The target is the divalent-cation tolerance protein CutA, from a Chloroflexota bacterium.

Target sequence: MSARPVLLLVTAATRDEAENLGEALVETGLAKRGSVVPVIHSFWMEDGKLERGHEALLLVTTSSEQAPKVEAYVREHSSFEAPHIVTLQLANETSG

Starting minibinder sequence: SEVRYKRIRLSDGSTVRLEMTKHDSGSVTVLIDLRFAPGVTTPEERERAIGEAIFVAAILGLNFAKEPQ

Co-folded model of the target and the binder:
Amino acid sequence: MSARPVLLLVTAATRDEAENLGEALVETGLAKRGSVVPVIHSFWMEDGKLERGHEALLLVTTSSEQAPKVEAYVREHSSFEAPHIVTLQLANETSG
Amino acid sequence: SEVRYKRIRLSDGSTVRLEMTKHDSGSVTVLIDLRFAPGVTTPEERERAIGEAIFVAAILGLNFAKEPQ
């Protein structure tokens, strides 16, 4: 069995929330490292209108084995009912 | 769940294929398949390509996660 490294991106309402989530994940051993981007700004078109938003972004490194536990923790402790969670996994790297 | 595929050419000529799955929970998993271009041979060059692939995957994955279901 091999656990592959993964990077999770988690949006949070505030920097403090992102920091609290990241600290807890590292302290419990669910994550190896956490980093917080205090604010990201987003822009998109919706019904012909420019919309914008901003939020904090938590970056967490862990293993593919631990990632489901990280997601569960985030969903339990986030202020959002459906926080945005993205898991990035390098599946292959080959020479061409 | 919804699956979306993307193919992207990196600045060094390497190719990235992404398989992005939005699960019923709204979470997104991005599987990254990187093929180095023929001229990308040193460890330093390959690390750069990996970093670029991850950065692109992160942007596209986050955008996908934010789309309404």
């Amino acid at each position: 069995m091999s656990a592959r490294p993964v990077l999770l991106l988690v949006t949070a309402a505030t920097r403090d929330e992102a920091e609290n989530l990241g600290e807890a994940l590292v302290e419990t051993g669910l994550a190896k490292r956490g980093s917080v981007v205090p604010v990201i700004h987003s822009f998109w078109m919706e019904d012909g209108k420019l919309e914008r938003g901003h939020e904090a972004l938590l970056l967490v490194t862990t293993s593919s084995e631990q990632a489901p536990k990280v997601e569960a923790y985030v969903r339990e402790h986030s202020s959002f009912e459906a926080p945005h969670i993205v898991t990035l996994q390098l599946a292959n790297e080959t020479s061409g | 769940s919804e699956v979306r595929y993307k193919r992207i050419r990196l600045s060094d000529g390497s190719t990235v294929r992404l398989e992005m799955t939005k699960h019923d929970s709204g979470s997104v998993t991005v599987l990254i398949d990187l093929r180095f271009a023929p001229g990308v041979t040193t460890p330093e060059e390959r690390e750069r390509a990996i970093g670029e692939a991850i950065f692109v995957a992160a942007i596209l994955g986050l955008n996908f996660a934010k789309e309404p279901q």

Every structure and every effect on binding described here is a computer prediction, and none has been measured.

The first variant changes Ala57 to Phe in the binder's helix, where the alanine only grazes target Leu88. Predicted affinity falls sharply against the starting design, which remains the reference, the best design so far. The binder can no longer be placed reliably on the target, probably because a phenyl ring needs far more room than a methyl group.

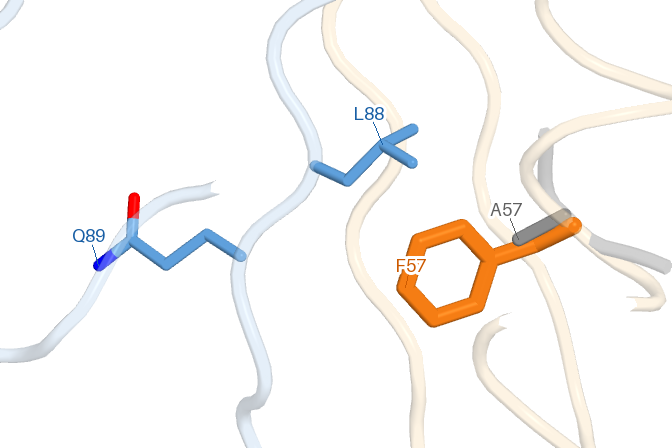
Ala57 to Phe near target Leu88 and Gln89, with the old side chain in gray, the new one in orange and target residues in blue. Here and below, any dashes link polar atoms that lie close in one sampled model; the text goes by what most predictions agree on, which may be fewer bonds.

Binder Phe36, on the third strand, rests against target Glu93 and Ser95 and makes backbone hydrogen bonds with Thr94 and Gly96. With Phe36 to Met, predicted binding is essentially unchanged, and the reference stays. The ring's contacts disappear, as does a hydrogen bond from binder Arg46 to target Ser95. The backbone bonds survive, which may be why the loss matters so little.

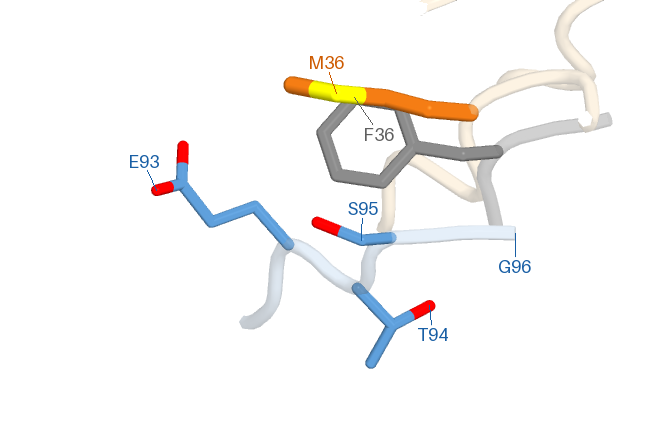
Phe36 to Met beside target Glu93, Thr94, Ser95 and Gly96.

On the same strand, Val28 pairs its backbone with target Ile85 and Thr87 and lays its side chain against Val86. Val28 to His is predicted to be highly damaging, leaving no trustworthy bound arrangement. Valine is compact, greasy and well suited to strands, and a larger, polar ring likely fits this spot poorly.

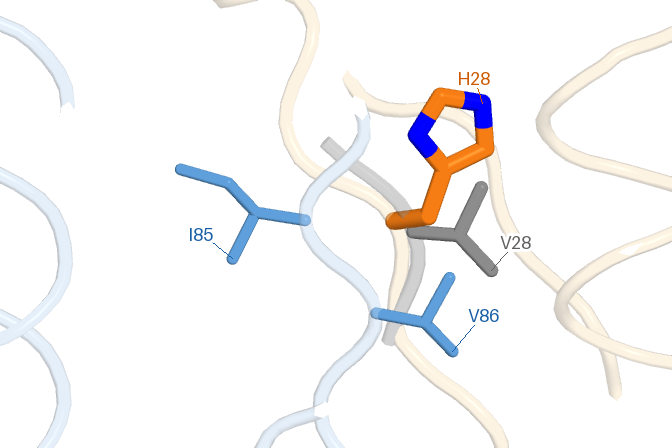
Val28 to His next to target Ile85 and Val86.

Back in the helix, Ala58 to Val enlarges a residue that lightly brushes target Leu9 and Leu88. This variant is predicted to bind much more weakly, and its position on the target becomes uncertain. Even a modest branch may be too much here, and valine also suits helices less well than alanine.

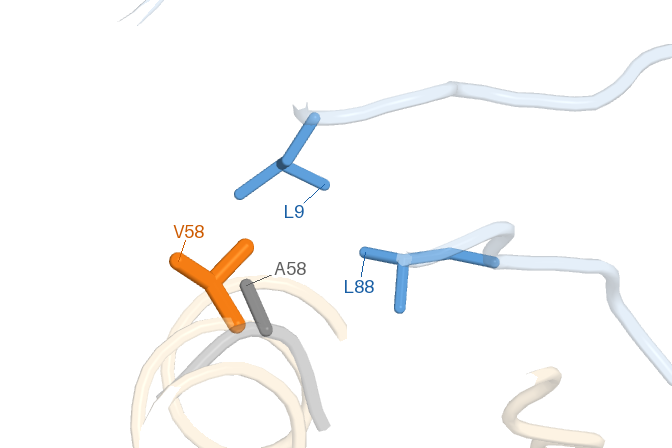
Ala58 to Val near target Leu9 and Leu88.

Lys66 to Asn replaces a helix residue that forms a salt bridge with target Glu55, hydrogen bonds to Ser42 and leans on His84. The swap is computed to be strongly unfavorable, with no dependable model of the complex. Asparagine is short and neutral, so it presumably cannot stand in for lysine's long, charged arm.

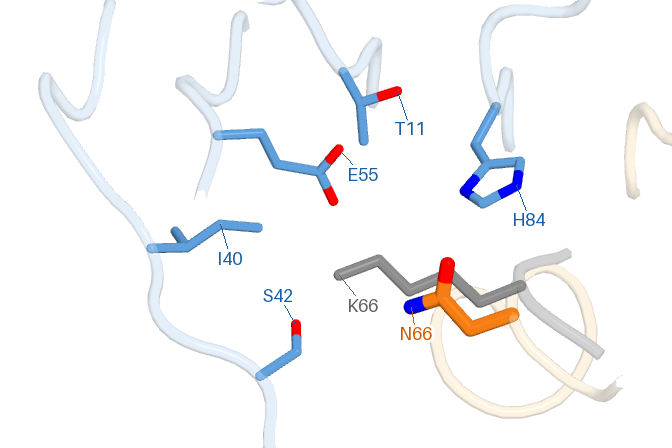
Lys66 to Asn among target Thr11, Ile40, Ser42, Glu55 and His84.

Phe36 to Tyr adds a hydroxyl to the binder ring that lies against target Glu93 and Ser95. Predicted affinity rises, and this variant becomes the reference. Tyrosine keeps the old contacts and hydrogen bonds to Glu93, a likely source of the gain, since neither phenylalanine nor methionine offers such a donor. Elsewhere, binder Pro38 now meets target Gly96, and binder Ile50 meets target Leu90.

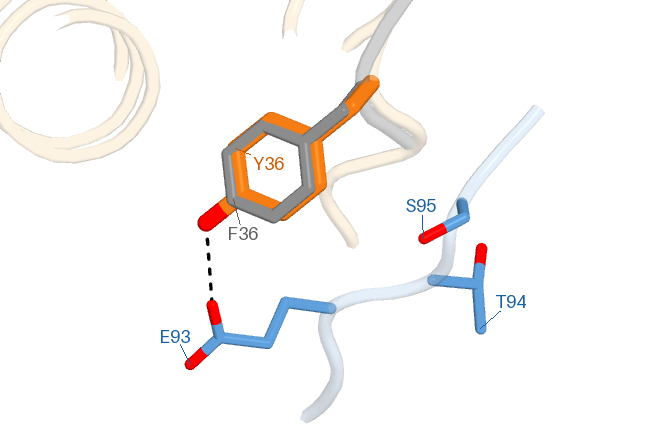
Phe36 to Tyr beside target Glu93, Thr94 and Ser95.

Thr29 to Asn alters a binder strand residue that has only glancing contact with target Thr87. The swap is predicted to be tolerated, with no real gain, so it is not kept. Asparagine sits just as lightly on Thr87, suggesting that neither side chain contributes much.

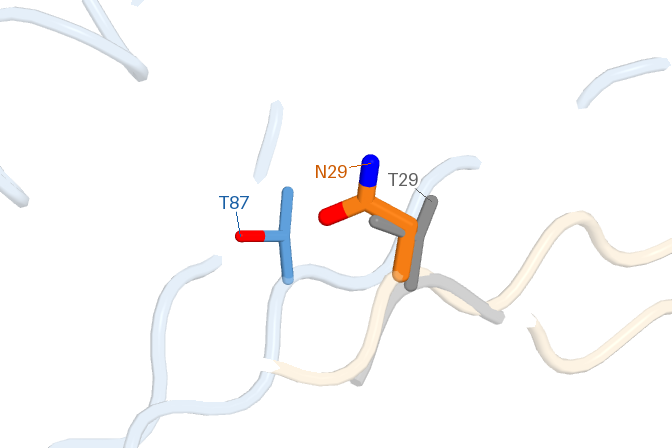
Thr29 to Asn near target Thr87.

The next variant combines Thr29 to Tyr, Ile32 to Trp and Gly61 to Tyr. Thr29 and Gly61 skim target Thr87 and Val86 respectively, while Ile32 nestles against Gln89 and Leu90 and makes backbone bonds with Gln89, Ala91 and Asn92. Predicted binding is greatly reduced, and no convincing complex emerges. The added aromatic bulk probably crowds the interface, though no single swap can be blamed.

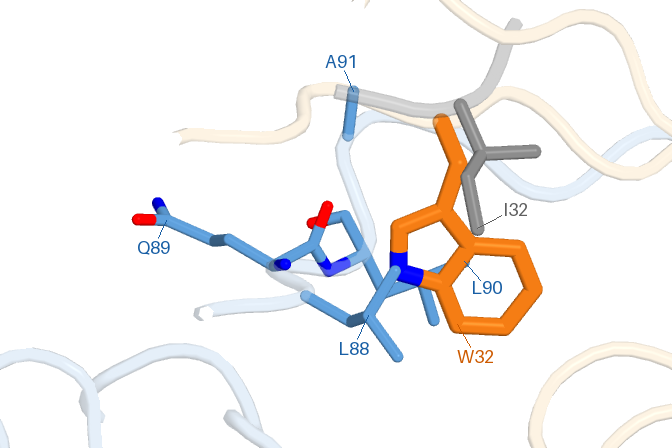
Ile32 to Trp beside target Leu88, Gln89, Leu90 and Ala91.

Ala57 to Arg revisits the helix position at the fringe of target Leu88. Predicted affinity falls steeply, and again the binder has no reliable placement. Arginine and phenylalanine differ in chemistry but are both large, which points to a shortage of space.

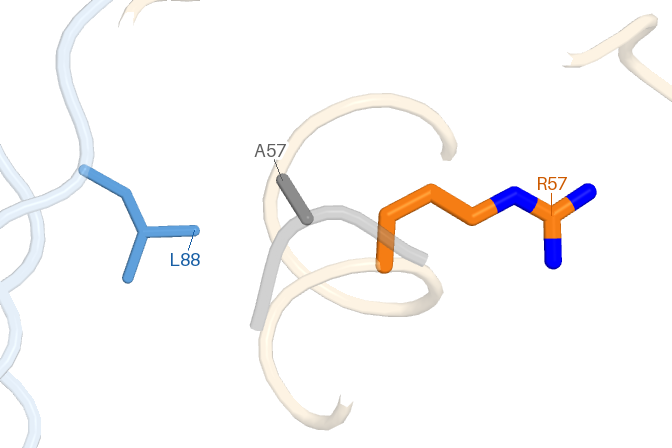
Ala57 to Arg near target Leu88.

Lys66 to Thr changes the binder's link to target Ser42, Glu55 and His84. The variant is predicted to bind more weakly than the reference. Threonine still touches His84, but the salt bridge and hydrogen bond are gone. As with asparagine, the lack of reach and positive charge is the likely cause, although the drop is smaller this time.

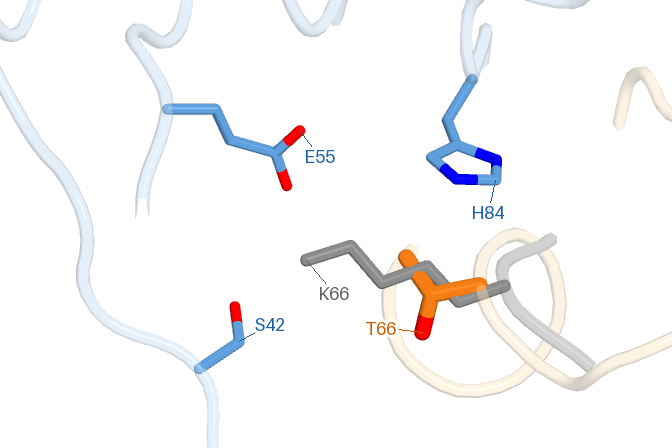
Lys66 to Thr with target Ser42, Glu55 and His84.

Asp33 to Thr, Arg46 to Asp and Leu62 to Trp arrive together. In the reference, Asp33 hardly reaches target Asn92, Arg46 hydrogen bonds to Ser95, and Leu62 sits against Val86. The set is computed to be very unfavorable, and the binding arrangement is left in doubt. Tryptophan may overfill its site, and aspartate cannot donate arginine's hydrogen bond, but their effects cannot be separated.

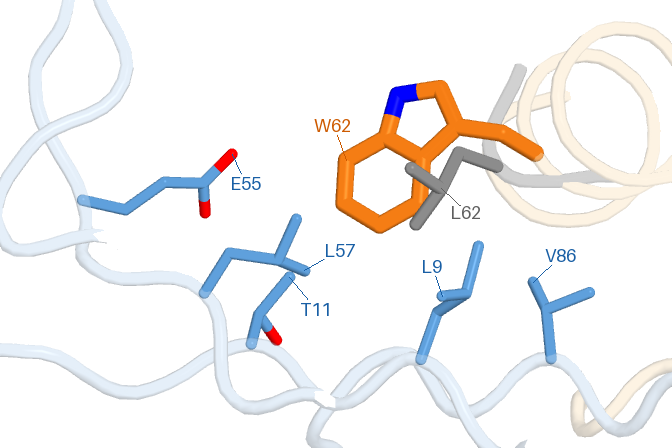
Leu62 to Trp among target Leu9, Thr11, Glu55, Leu57 and Val86.

Arg35 to Ser shortens a binder strand residue that makes only faint contact with target Thr94, Ser95 and Gly96. Predicted binding stays about level, and the reference is retained. Serine hydrogen bonds to Thr94, but a bond in what is probably an exposed spot may be worth little more than one to water.

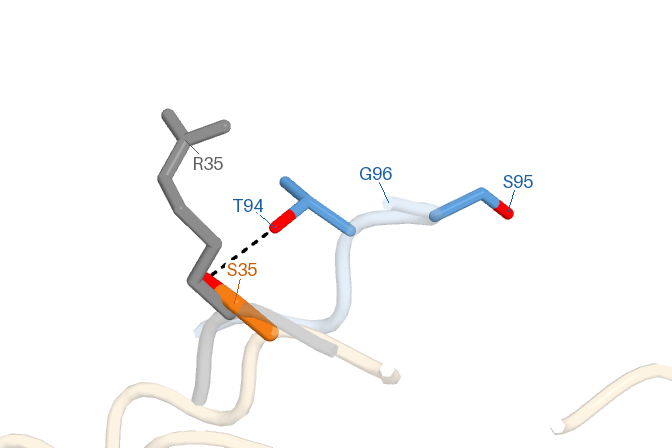
Arg35 to Ser alongside target Thr94, Ser95 and Gly96.

Another variant brings Ser27 to Glu, Asp33 to Val and Thr42 to Glu. Binder Ser27 hydrogen bonds to target Glu71 and Arg75, Asp33 grazes Asn92, and Thr42 lies in a loop with no lasting target contact. Together they are predicted to be severely damaging. Glu27 touches target Ile85 but gives up serine's bonds and puts a negative charge near Glu71. Binder Ile32 and Leu34 also lose their backbone bonds to target Asn92. Repulsion and frayed strand pairing are plausible causes, though no swap is isolated.

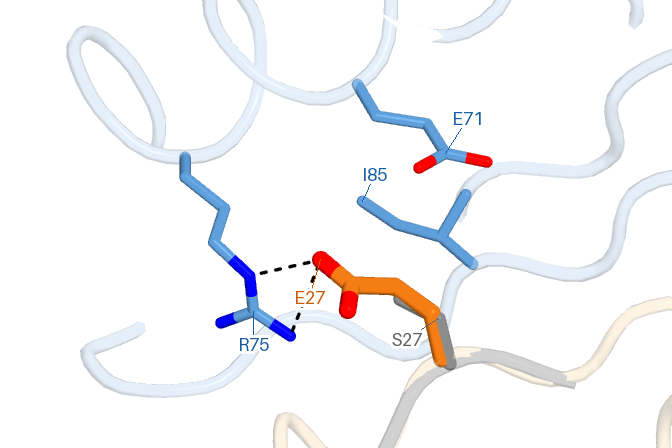
Ser27 to Glu near target Glu71, Arg75 and Ile85.

Val28 to Gln is then combined with Asp33 to Thr and Arg35 to Asn. Val28 touches target Val86 and pairs with Ile85 and Thr87, while the other two only skirt target Asn92 and Thr94 to Gly96. Predicted affinity falls a long way. Yet Gln28 keeps valine's contacts and Asn35 hydrogen bonds to Thr94, although binder Ile50 leaves target Leu90. These contacts hardly explain so large a drop. Polarity at position 28 is one suspect, given the histidine result.

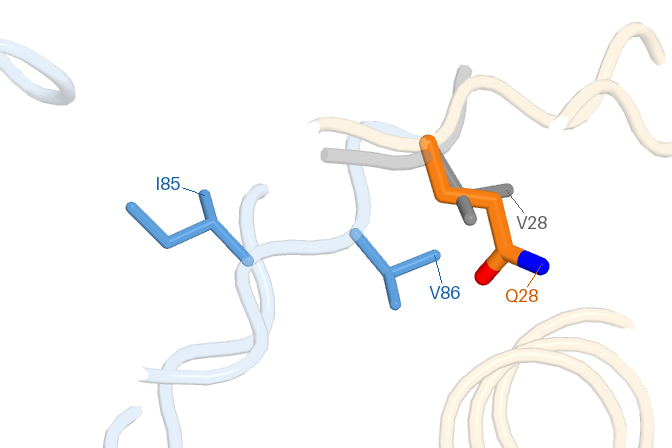
Val28 to Gln next to target Ile85 and Val86.

Ile32 to Tyr, on its own, replaces the binder side chain that lies against target Gln89 and Leu90. Predicted binding is reduced. The ring extends to target Leu88, but the residue's backbone bond to Asn92 is lost, along with the contacts of binder Pro38 with Gly96 and Ile50 with Leu90. The extra bulk seems to shift the binder, at a cost that new contacts elsewhere do not repay.

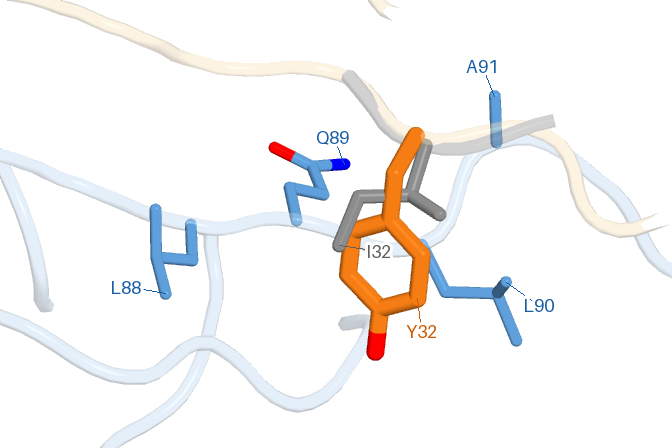
Ile32 to Tyr beside target Leu88, Gln89, Leu90 and Ala91.

Val16 to Ala, Ser25 to Asn and Ile50 to Arg make up the next variant. Binder Val16 has no persistent target contact, Ser25 bonds through its backbone to target Arg75, and Ile50 touches Leu90. This design is predicted to bind more tightly and becomes the reference, carrying all three swaps along with Tyr36. Asn25 adds a hydrogen bond to target Glu71, while Arg50 keeps the Leu90 contact and forms a salt bridge with Glu93. Binder Leu34 also settles against Leu90. The new partners for the target's glutamates probably help, but the credit belongs to the group.

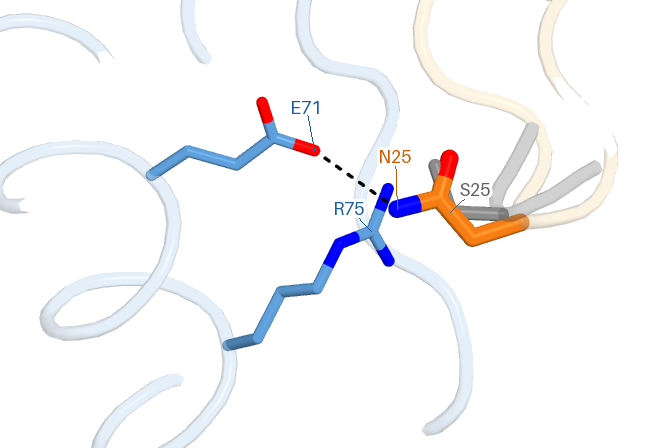
Ser25 to Asn with target Glu71 and Arg75.

Val30 to Met, Leu31 to Phe and Leu34 to Tyr all fall on the binder's third strand. The old side chains touch target Leu88, Gln89 and Leu90 respectively, and Val30 and Leu34 also pair with the target's backbone. The combination is computed to be highly unfavorable and yields no credible bound structure. Larger side chains may pry the strands apart, though the individual effects are unknown.

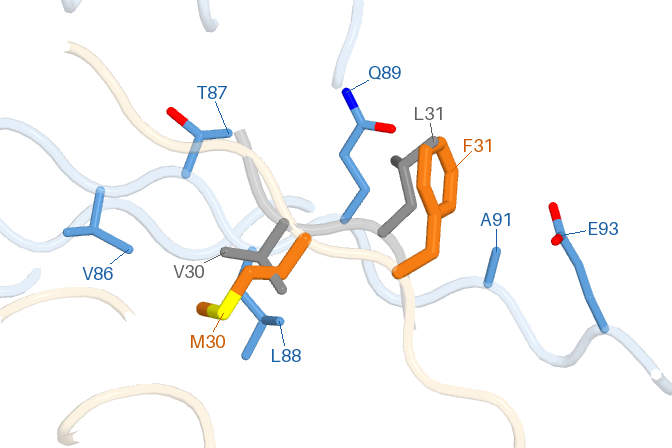
Val30 to Met and Leu31 to Phe along target Val86 to Gln89, Ala91 and Glu93.

The best design overall carries Val16 to Ala, Ser25 to Asn, Phe36 to Tyr and Ile50 to Arg. It is predicted to bind far more tightly than the starting design, with a confidently modelled interface.

Final sequence: SEVRYKRIRLSDGSTARLEMTKHDNGSVTVLIDLRYAPGVTTPEERERARGEAIFVAAILGLNFAKEPQ

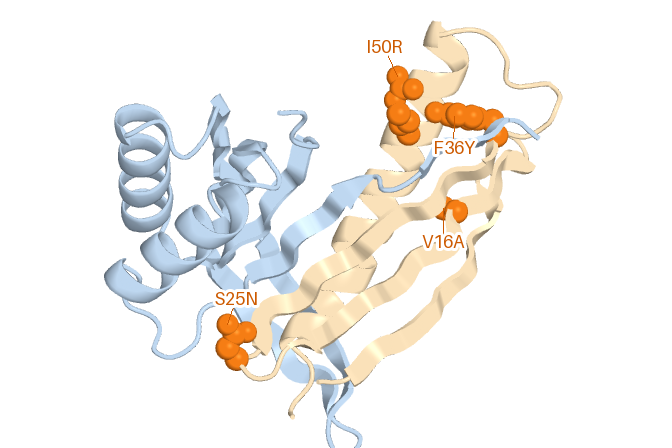
The final complex, with the target in pale blue, the binder in pale orange and side chains that differ from the start as orange spheres.

For this target, the predictions favor a binder strand that pairs backbone to backbone with the stretch from Ile85 to Gly96. Binder positions 28, 30, 32, 34 and 36 carry that pairing. Valine, isoleucine and leucine suit the first four, lying against target Val86, Leu88 and Leu90. On the binder's helix, the predictions favor alanine at 57 and 58, and the best design retains Gly61 and Leu62.

Around this hydrophobic center, the favored designs match the target's glutamates with hydrogen bond donors and positive charges: Lys66 for Glu55, Tyr36 and Arg50 for Glu93, and Asn25 and Ser27 for Glu71. Only Lys66 and Tyr36 have support from single swaps. Positions 29 and 35 accept the small polar replacements tried alone, without benefit. The predictions argue against bulk where strand and helix meet the target, against a short neutral residue at 66 and, less certainly, against polarity at 28 or a negative charge beside target Glu71.